Interviewer: The target is an ATP-cone domain-containing protein from an Oscillospiraceae bacterium.

Target sequence: MRIIKRSGQNEKFSLNKLRLSVTYASDRSGKPLNKGDLDVVVSEIMQIIGNRDSIKSVHIKMITAGVLYVLGFREISKQYSDFKV

Starting minibinder: SEEEEEEEEEILYEIILKFLQHFSYDELQRLYNVLKNLNLNPKSFRKLKKLIRKLIKEEGKNEIEKEKKIPEFKEDDSWIVQVFAKFIRRALQ

Predicted starting complex, target first:
Amino acid sequence: MRIIKRSGQNEKFSLNKLRLSVTYASDRSGKPLNKGDLDVVVSEIMQIIGNRDSIKSVHIKMITAGVLYVLGFREISKQYSDFKV
Amino acid sequence: SEEEEEEEEEILYEIILKFLQHFSYDELQRLYNVLKNLNLNPKSFRKLKKLIRKLIKEEGKNEIEKEKKIPEFKEDDSWIVQVFAKFIRRALQ
């Protein structure tokens, strides 16, 4: 899967980069996700993305912030949105 | 508890606004129509409507420029509107 950035550049999707971006926001929230919760968050994001060939970078960020919020990680969602958006 | 609910809604609207600023004119109009049909809390919908209408008004200035180019409907853009509308509904419940 390819990520389409705001600049029009393409890059390869990296699950590790997604996990790191969520971990960064989690650490800044003061109540970090444990590994189980991080796995659930990432799994929910990937289920929404599905088997798409490409996705806009801003859309991954929206899905990530939304998943964090509705799963109850509201401060992490805020930190993520403030940092990534 | 009432103060906690107001603070949580303020965080939600800050997040929503950040993402709405990246929506196109077409995406904003579609989001508005989807949200209108979701039976959201009237107070919450009024706040959402204000935010979306403000951004639609700004994008409407470029309507003549869009007619010079044949707009291409993007299925990704339609899909993301539905995804985001569902998140908003869940977040407000």
């Amino acid at each position: 899967m390819r990520i389409i950035k705001r600049s029009g550049q393409n890059e390869k999707f990296s699950l590790n980069k997604l996990r790191l971006s969520v971990t960064y926001a989690s650490d800044r929230s003061g109540k970090p996700l444990n590994k189980g919760d991080l796995d659930v968050v990432v799994s929910e994001i990937m289920q929404i993305i599905g088997n798409r060939d490409s996705i806009k970078s801003v859309h991954i960020k929206m899905i990530t912030a939304g998943v964090l919020y509705v799963l109850g990680f509201r401060e992490i969602s805020k930190q993520y949105s403030d940092f990534k958006v | 508890s009432e103060e906690e609910e107001e603070e949580e809604e303020e965080i939600l609207y800050e997040i929503i606004l950040k993402f709405l600023q990246h929506f196109s004119y077409d995406e904003l109009q579609r989001l508005y129509n989807v949200l209108k049909n979701l039976n959201l809390n009237p107070k919450s919908f009024r706040k959402l409507k204000k935010l979306i209408r403000k951004l639609i008004k700004e994008e409407g200035k470029n309507e003549i420029e869009k007619e010079k180019k044949i707009p291409e409907f993007k299925e990704d853009d339609s899909w993301i509107v539905q995804v985001f509308a569902k998140f908003i509904r869940r977040a407000l419940q």

Designer: All structures and binding effects here are computed rather than measured, and could be mistaken.

Interviewer: Is the interaction likely to be reinforced by Lys18Tyr in the binder's first helix?

Designer: No, likely undermined. Lys18 lies against the target's Ser81 and forms a salt bridge with Asp82. Tyrosine only grazes Arg6 and Ser81, so losing the charge pair probably matters.

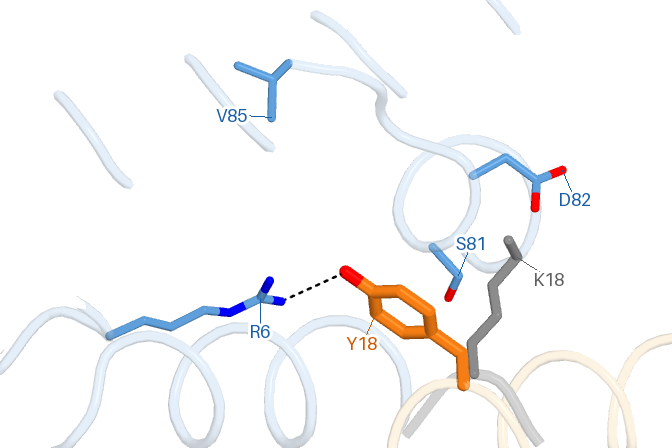
Lys18Tyr near Arg6, Ser81 and Asp82, with the old side chain gray, the new one orange and target residues blue. Dashes in these pictures mark polar contacts in a single prediction; the discussion ignores those that don't recur across predictions.

Interviewer: Can Leu12Pro/Val83Met be regarded as beneficial?

Designer: No, it is predicted to be very detrimental, with no reliable bound arrangement. Leu12 normally touches the target's Tyr69, and Val83, in the fourth helix, touches Ile48. Proline may disrupt the first helix or methionine may crowd the interface.

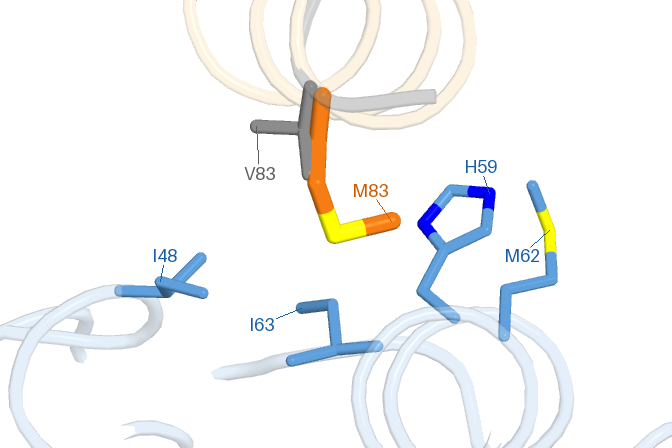
Val83Met overlaid on the earlier pose, near target Ile48 and Ile63.

Interviewer: Would Asp76Lys/Trp79Val hurt how this binder sticks?

Designer: Yes, it's predicted to hurt badly, leaving the docking uncertain. Asp76 pairs with the target's Arg52, which lysine could repel. Trp79 covers Ile48, Arg52, Ile55 and Ile63, a span valine can hardly match. Either change could be responsible.

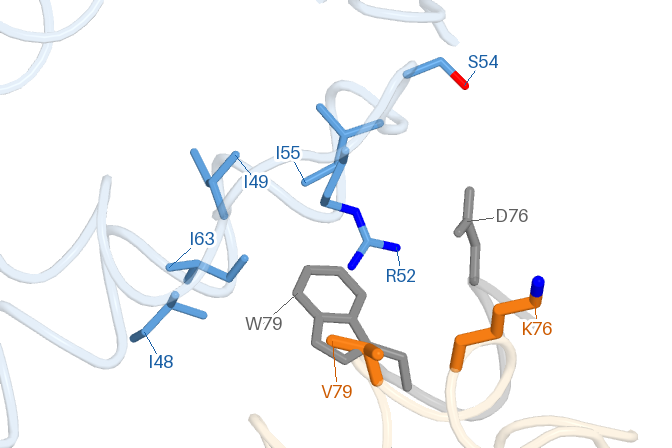
Asp76Lys/Trp79Val with target Ile48, Arg52, Ile55 and Ile63.

Interviewer: Predict the outcome of Phe87His on complex formation.

Designer: It is predicted to be strongly disfavoured, and no dependable pose emerges. Phe87 sits among the target's Ile48, Ile63, Gly66, Val67 and Val70, a greasy patch that presumably suits a polar imidazole poorly.

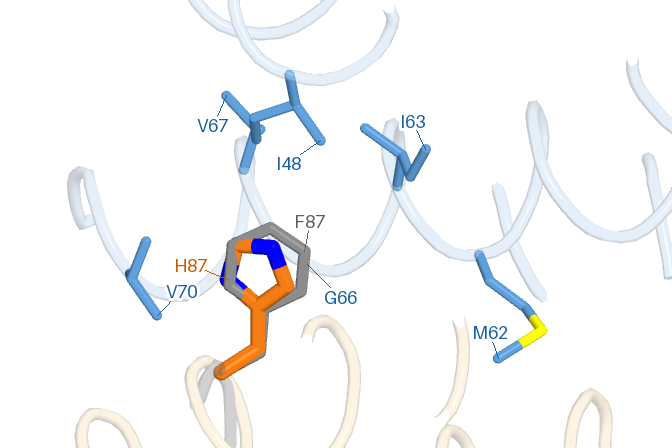
Phe87His placed on the earlier pose, beside target Ile48, Gly66 and Val70.

Interviewer: Is Ile80Thr likely to reinforce the interaction?

Designer: No, it likely undermines it severely. Ile80 contacts the target's His59, Met62 and Ile63. Threonine keeps only His59, adding a hydrogen bond that apparently cannot repay the loss of nonpolar bulk.

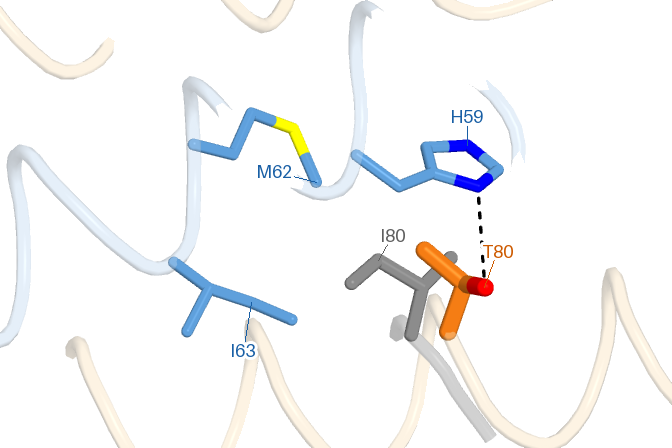
Ile80Thr with target His59, Met62 and Ile63.

Interviewer: Can Glu14Trp/Phe87Ala be considered beneficial?

Designer: No, it looks highly detrimental in the prediction, which finds no convincing placement. Glu14 only brushes the target's Lys78, whereas Phe87 fills the hydrophobic patch. I suspect the gap left by alanine, but tryptophan could contribute.

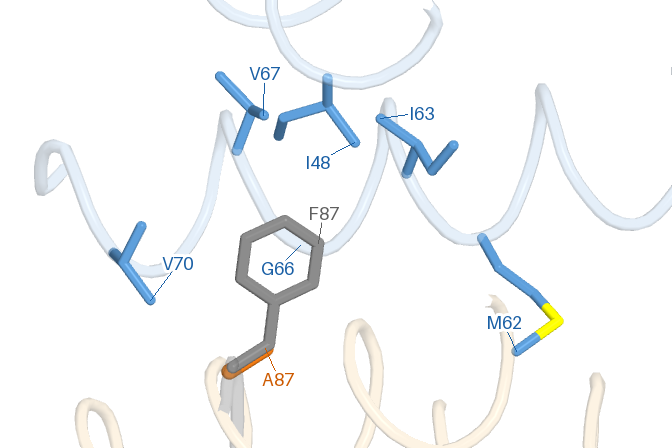
Phe87Ala superimposed on the earlier pose, near target Ile48, Ile63 and Val67.

Interviewer: Would Glu8Lys hurt binding?

Designer: No, likely no real effect, so the incumbent stays. A salt bridge to the target's Arg74 gives way to neighbouring positive charges, but the backbone hydrogen bond to Tyr69 survives. That salt bridge seems dispensable.

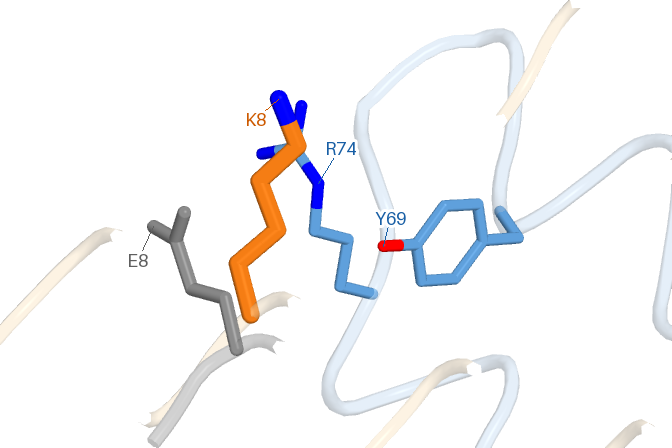
Glu8Lys with target Tyr69 and Arg74.

Interviewer: What does Phe87Tyr do to complex formation?

Designer: It is predicted to leave it essentially unaffected, and is not kept. The ring loses the target's Ile63 but retains the rest of the patch, while its hydroxyl bonds to Glu44. The binder's Arg90 also pairs with Glu44, without net benefit.

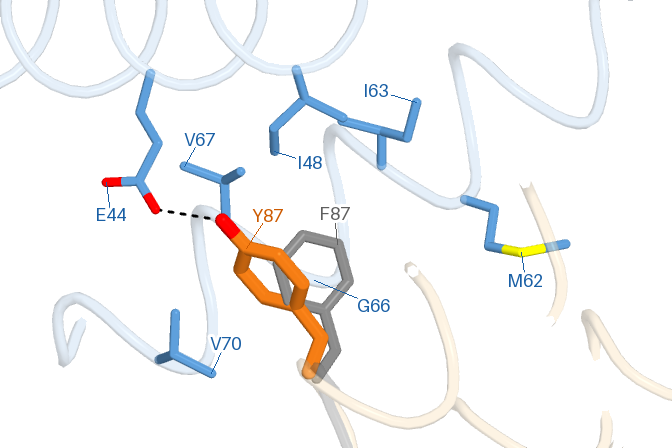
Phe87Tyr with target Glu44, Ile48, Val67 and Val70.

Interviewer: Is the interaction likely to be strengthened by Ala91Val?

Designer: No, likely much weakened. Both residues touch the target's Tyr69, but with valine the binder's Phe87 loses Ile48, Ile63 and Val67. The branched side chain may nudge the fourth helix out of place.

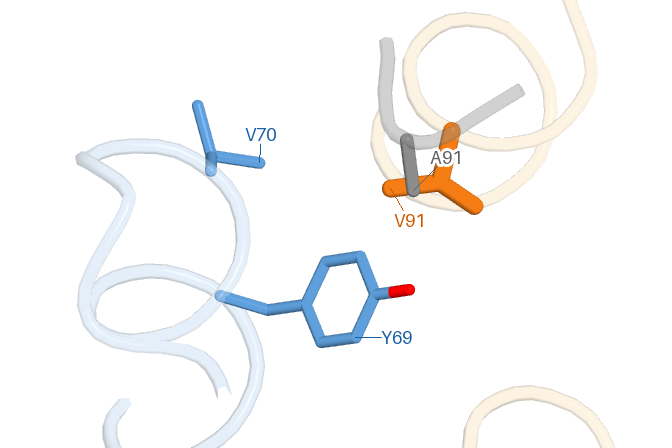
Ala91Val with target Tyr69 and Val70.

Interviewer: Does Glu14Ala/Lys18Ala benefit engagement of the target?

Designer: No, it is expected to be very detrimental. Neither alanine holds a lasting contact, the bridge to the target's Asp82 disappears, and the binder's Ile15 and Phe19 lose some packing. This fits a role for Lys18, although Glu14 changes too.

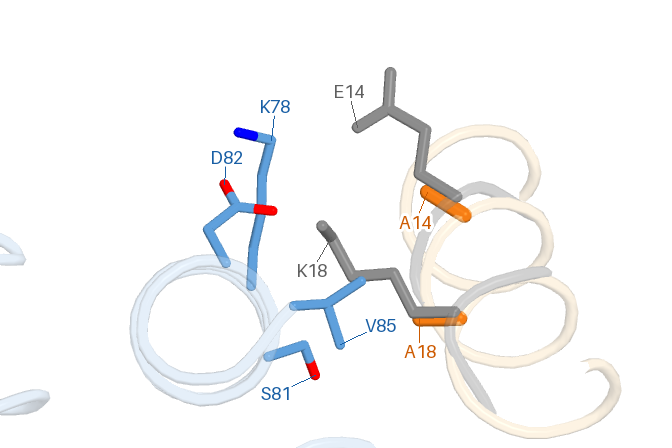
Glu14Ala/Lys18Ala with target Lys78, Ser81 and Asp82.

Interviewer: Would Phe19Trp hurt the binder's hold?

Designer: Yes, it's predicted to hurt. From the first helix, Phe19 reaches the target's Lys61, Met62, Ala65 and Val85. Tryptophan keeps only Met62 and Ala65, suggesting that the larger ring fits less well.

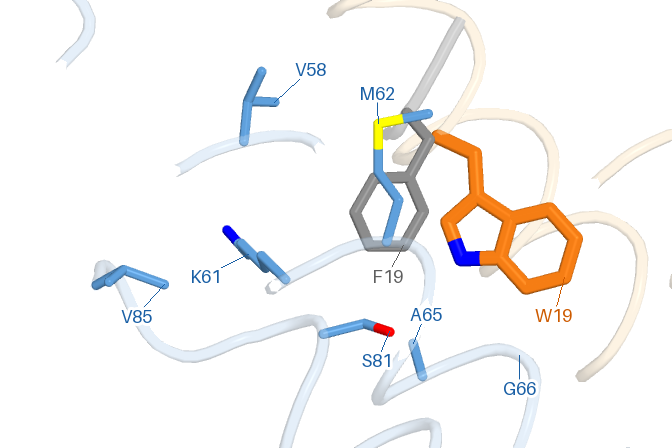
Phe19Trp with target Lys61, Met62, Ala65 and Val85.

Interviewer: Predict how Phe84Ala affects complex formation.

Designer: It is predicted to make little difference, and the starting design remains the incumbent. Alanine still touches the target's Met62, so the ring appears unnecessary.

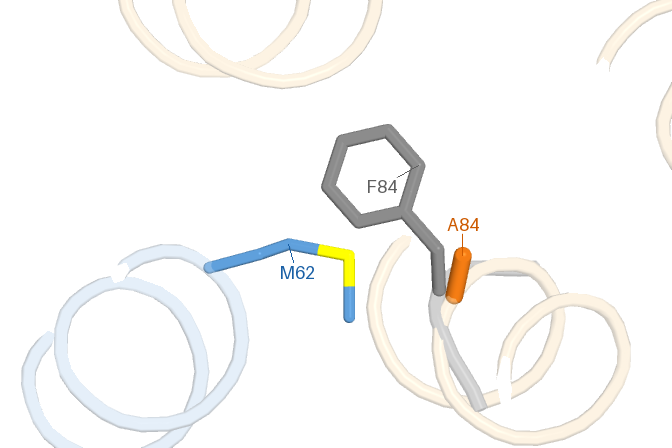
Phe84Ala with target Met62.

Interviewer: Is the interaction likely to be reinforced by Asp76Tyr?

Designer: Yes, likely reinforced, and this variant becomes the incumbent. Aspartate offers a salt bridge to the target's Arg52. Tyrosine instead rests against Ile55, Lys56 and His59, hydrogen bonding to His59 and the Lys56 backbone, while the binder's Glu75 takes over Arg52. Adding a ring while preserving a charge pair plausibly outweighs some packing lost elsewhere.

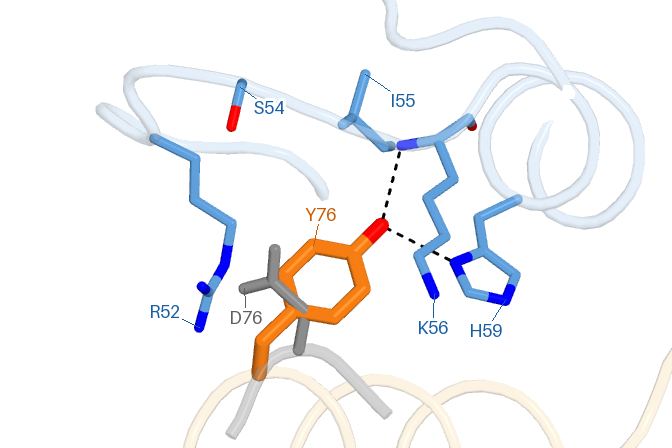
Asp76Tyr with target Arg52, Ile55, Lys56 and His59.

Interviewer: With Tyr76 in place, can Phe23Tyr/Arg90Ile be regarded as beneficial?

Designer: No, it is predicted to be severely detrimental, with no trustworthy docking. Phe23, in a loop, leans on the target's Met62, and Arg90 on Val70. The added hydroxyl or the lost charge might be at fault, but the contacts cannot say.

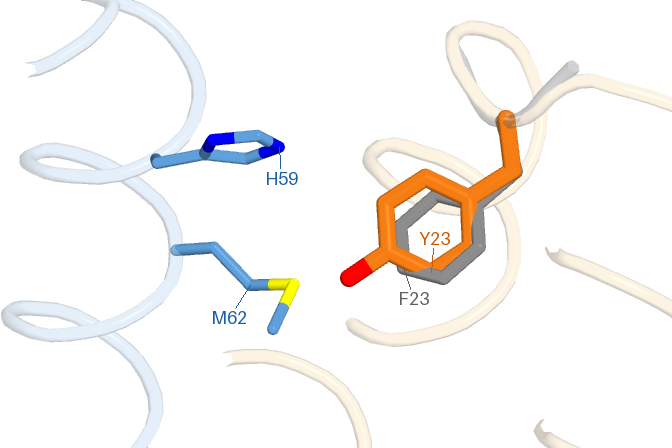
Phe23Tyr with target His59 and Met62.

Interviewer: Would Glu8Asp/Phe84Leu hurt binding?

Designer: Yes, it's expected to hurt. Asp8 preserves the bonds to the target's Tyr69 and Arg74, and Leu84 still meets Met62. The binder's Val83 loses Ile63, but other packing appears, so the contacts don't explain the decline.

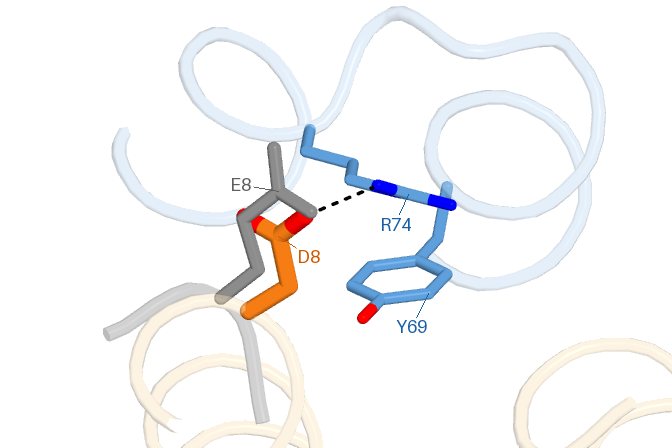
Glu8Asp with target Tyr69 and Arg74.

Interviewer: What is the outcome of Lys18Leu/Ala91Val for complex formation?

Designer: It is predicted to be disfavoured. Leu18 leaves the target's Ser81 and Asp82 for Lys61 and Met62, while Val91 stays on Tyr69. Both positions have been sensitive in earlier variants, so either could contribute.

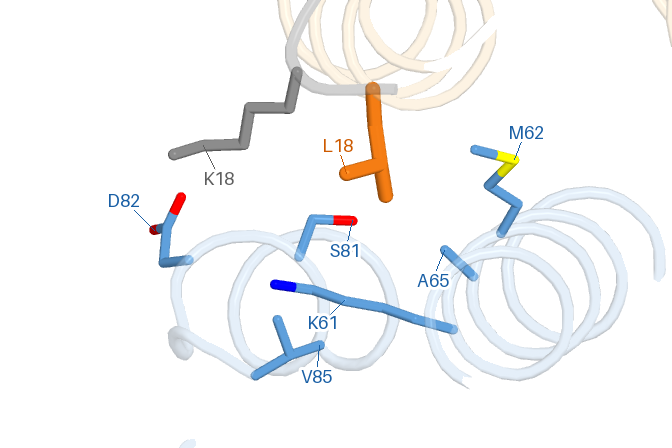
Lys18Leu with target Lys61, Met62, Ser81 and Asp82.

Interviewer: Is Ile80Leu/Phe87Leu likely to reinforce the interaction?

Designer: Yes, likely reinforced, and both mutations are kept. Leu80 retains the target's His59 but loses Met62. Leu87 retains Gly66 but loses Val70, the ring's other partner in the incumbent. Meanwhile, the binder's Trp79 regains Ile55 and Arg90 pairs with Glu44. The leucines may let the helix settle better while staying nonpolar, though neither can be credited alone.

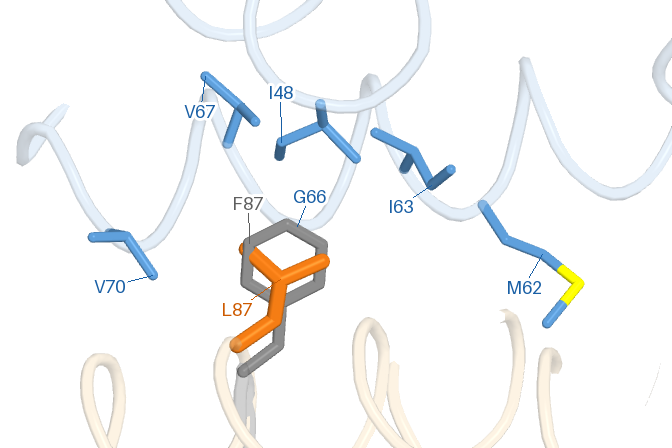
Phe87Leu with target Ile48, Gly66 and Val70.

Interviewer: Which design comes out best overall?

Designer: Asp76Tyr/Ile80Leu/Phe87Leu, which is predicted to bind better than the start, with a confidently modelled interface.

Its sequence: SEEEEEEEEEILYEIILKFLQHFSYDELQRLYNVLKNLNLNPKSFRKLKKLIRKLIKEEGKNEIEKEKKIPEFKEYDSWLVQVFAKLIRRALQ

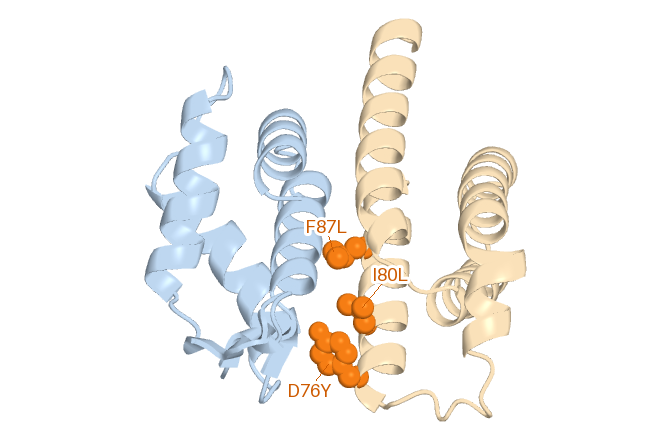
The final complex, with the target pale blue, the binder pale orange and the mutated side chains as orange spheres.

Interviewer: What does this target want from a binder?

Designer: The predictions favour two helices presenting nonpolar side chains, with polar bonds around them. On the binder's fourth helix, that means Tyr76 to pack and hydrogen bond at the target's Lys56 and His59, and Trp79 spanning Ile48 to Ile55. Positions 80 and 87 prefer substantial hydrophobic residues, with paired leucines doing best, and 91 prefers small alanine against Tyr69.

On the first helix, they favour Phe19 against the target's Met62 and Ala65, and positive Lys18 facing Asp82. The charge at binder position 8 and the ring at 84 seem to matter little. They argue against threonine at 80, histidine at 87, extra bulk at 19 or 91, and giving up the lysine at 18.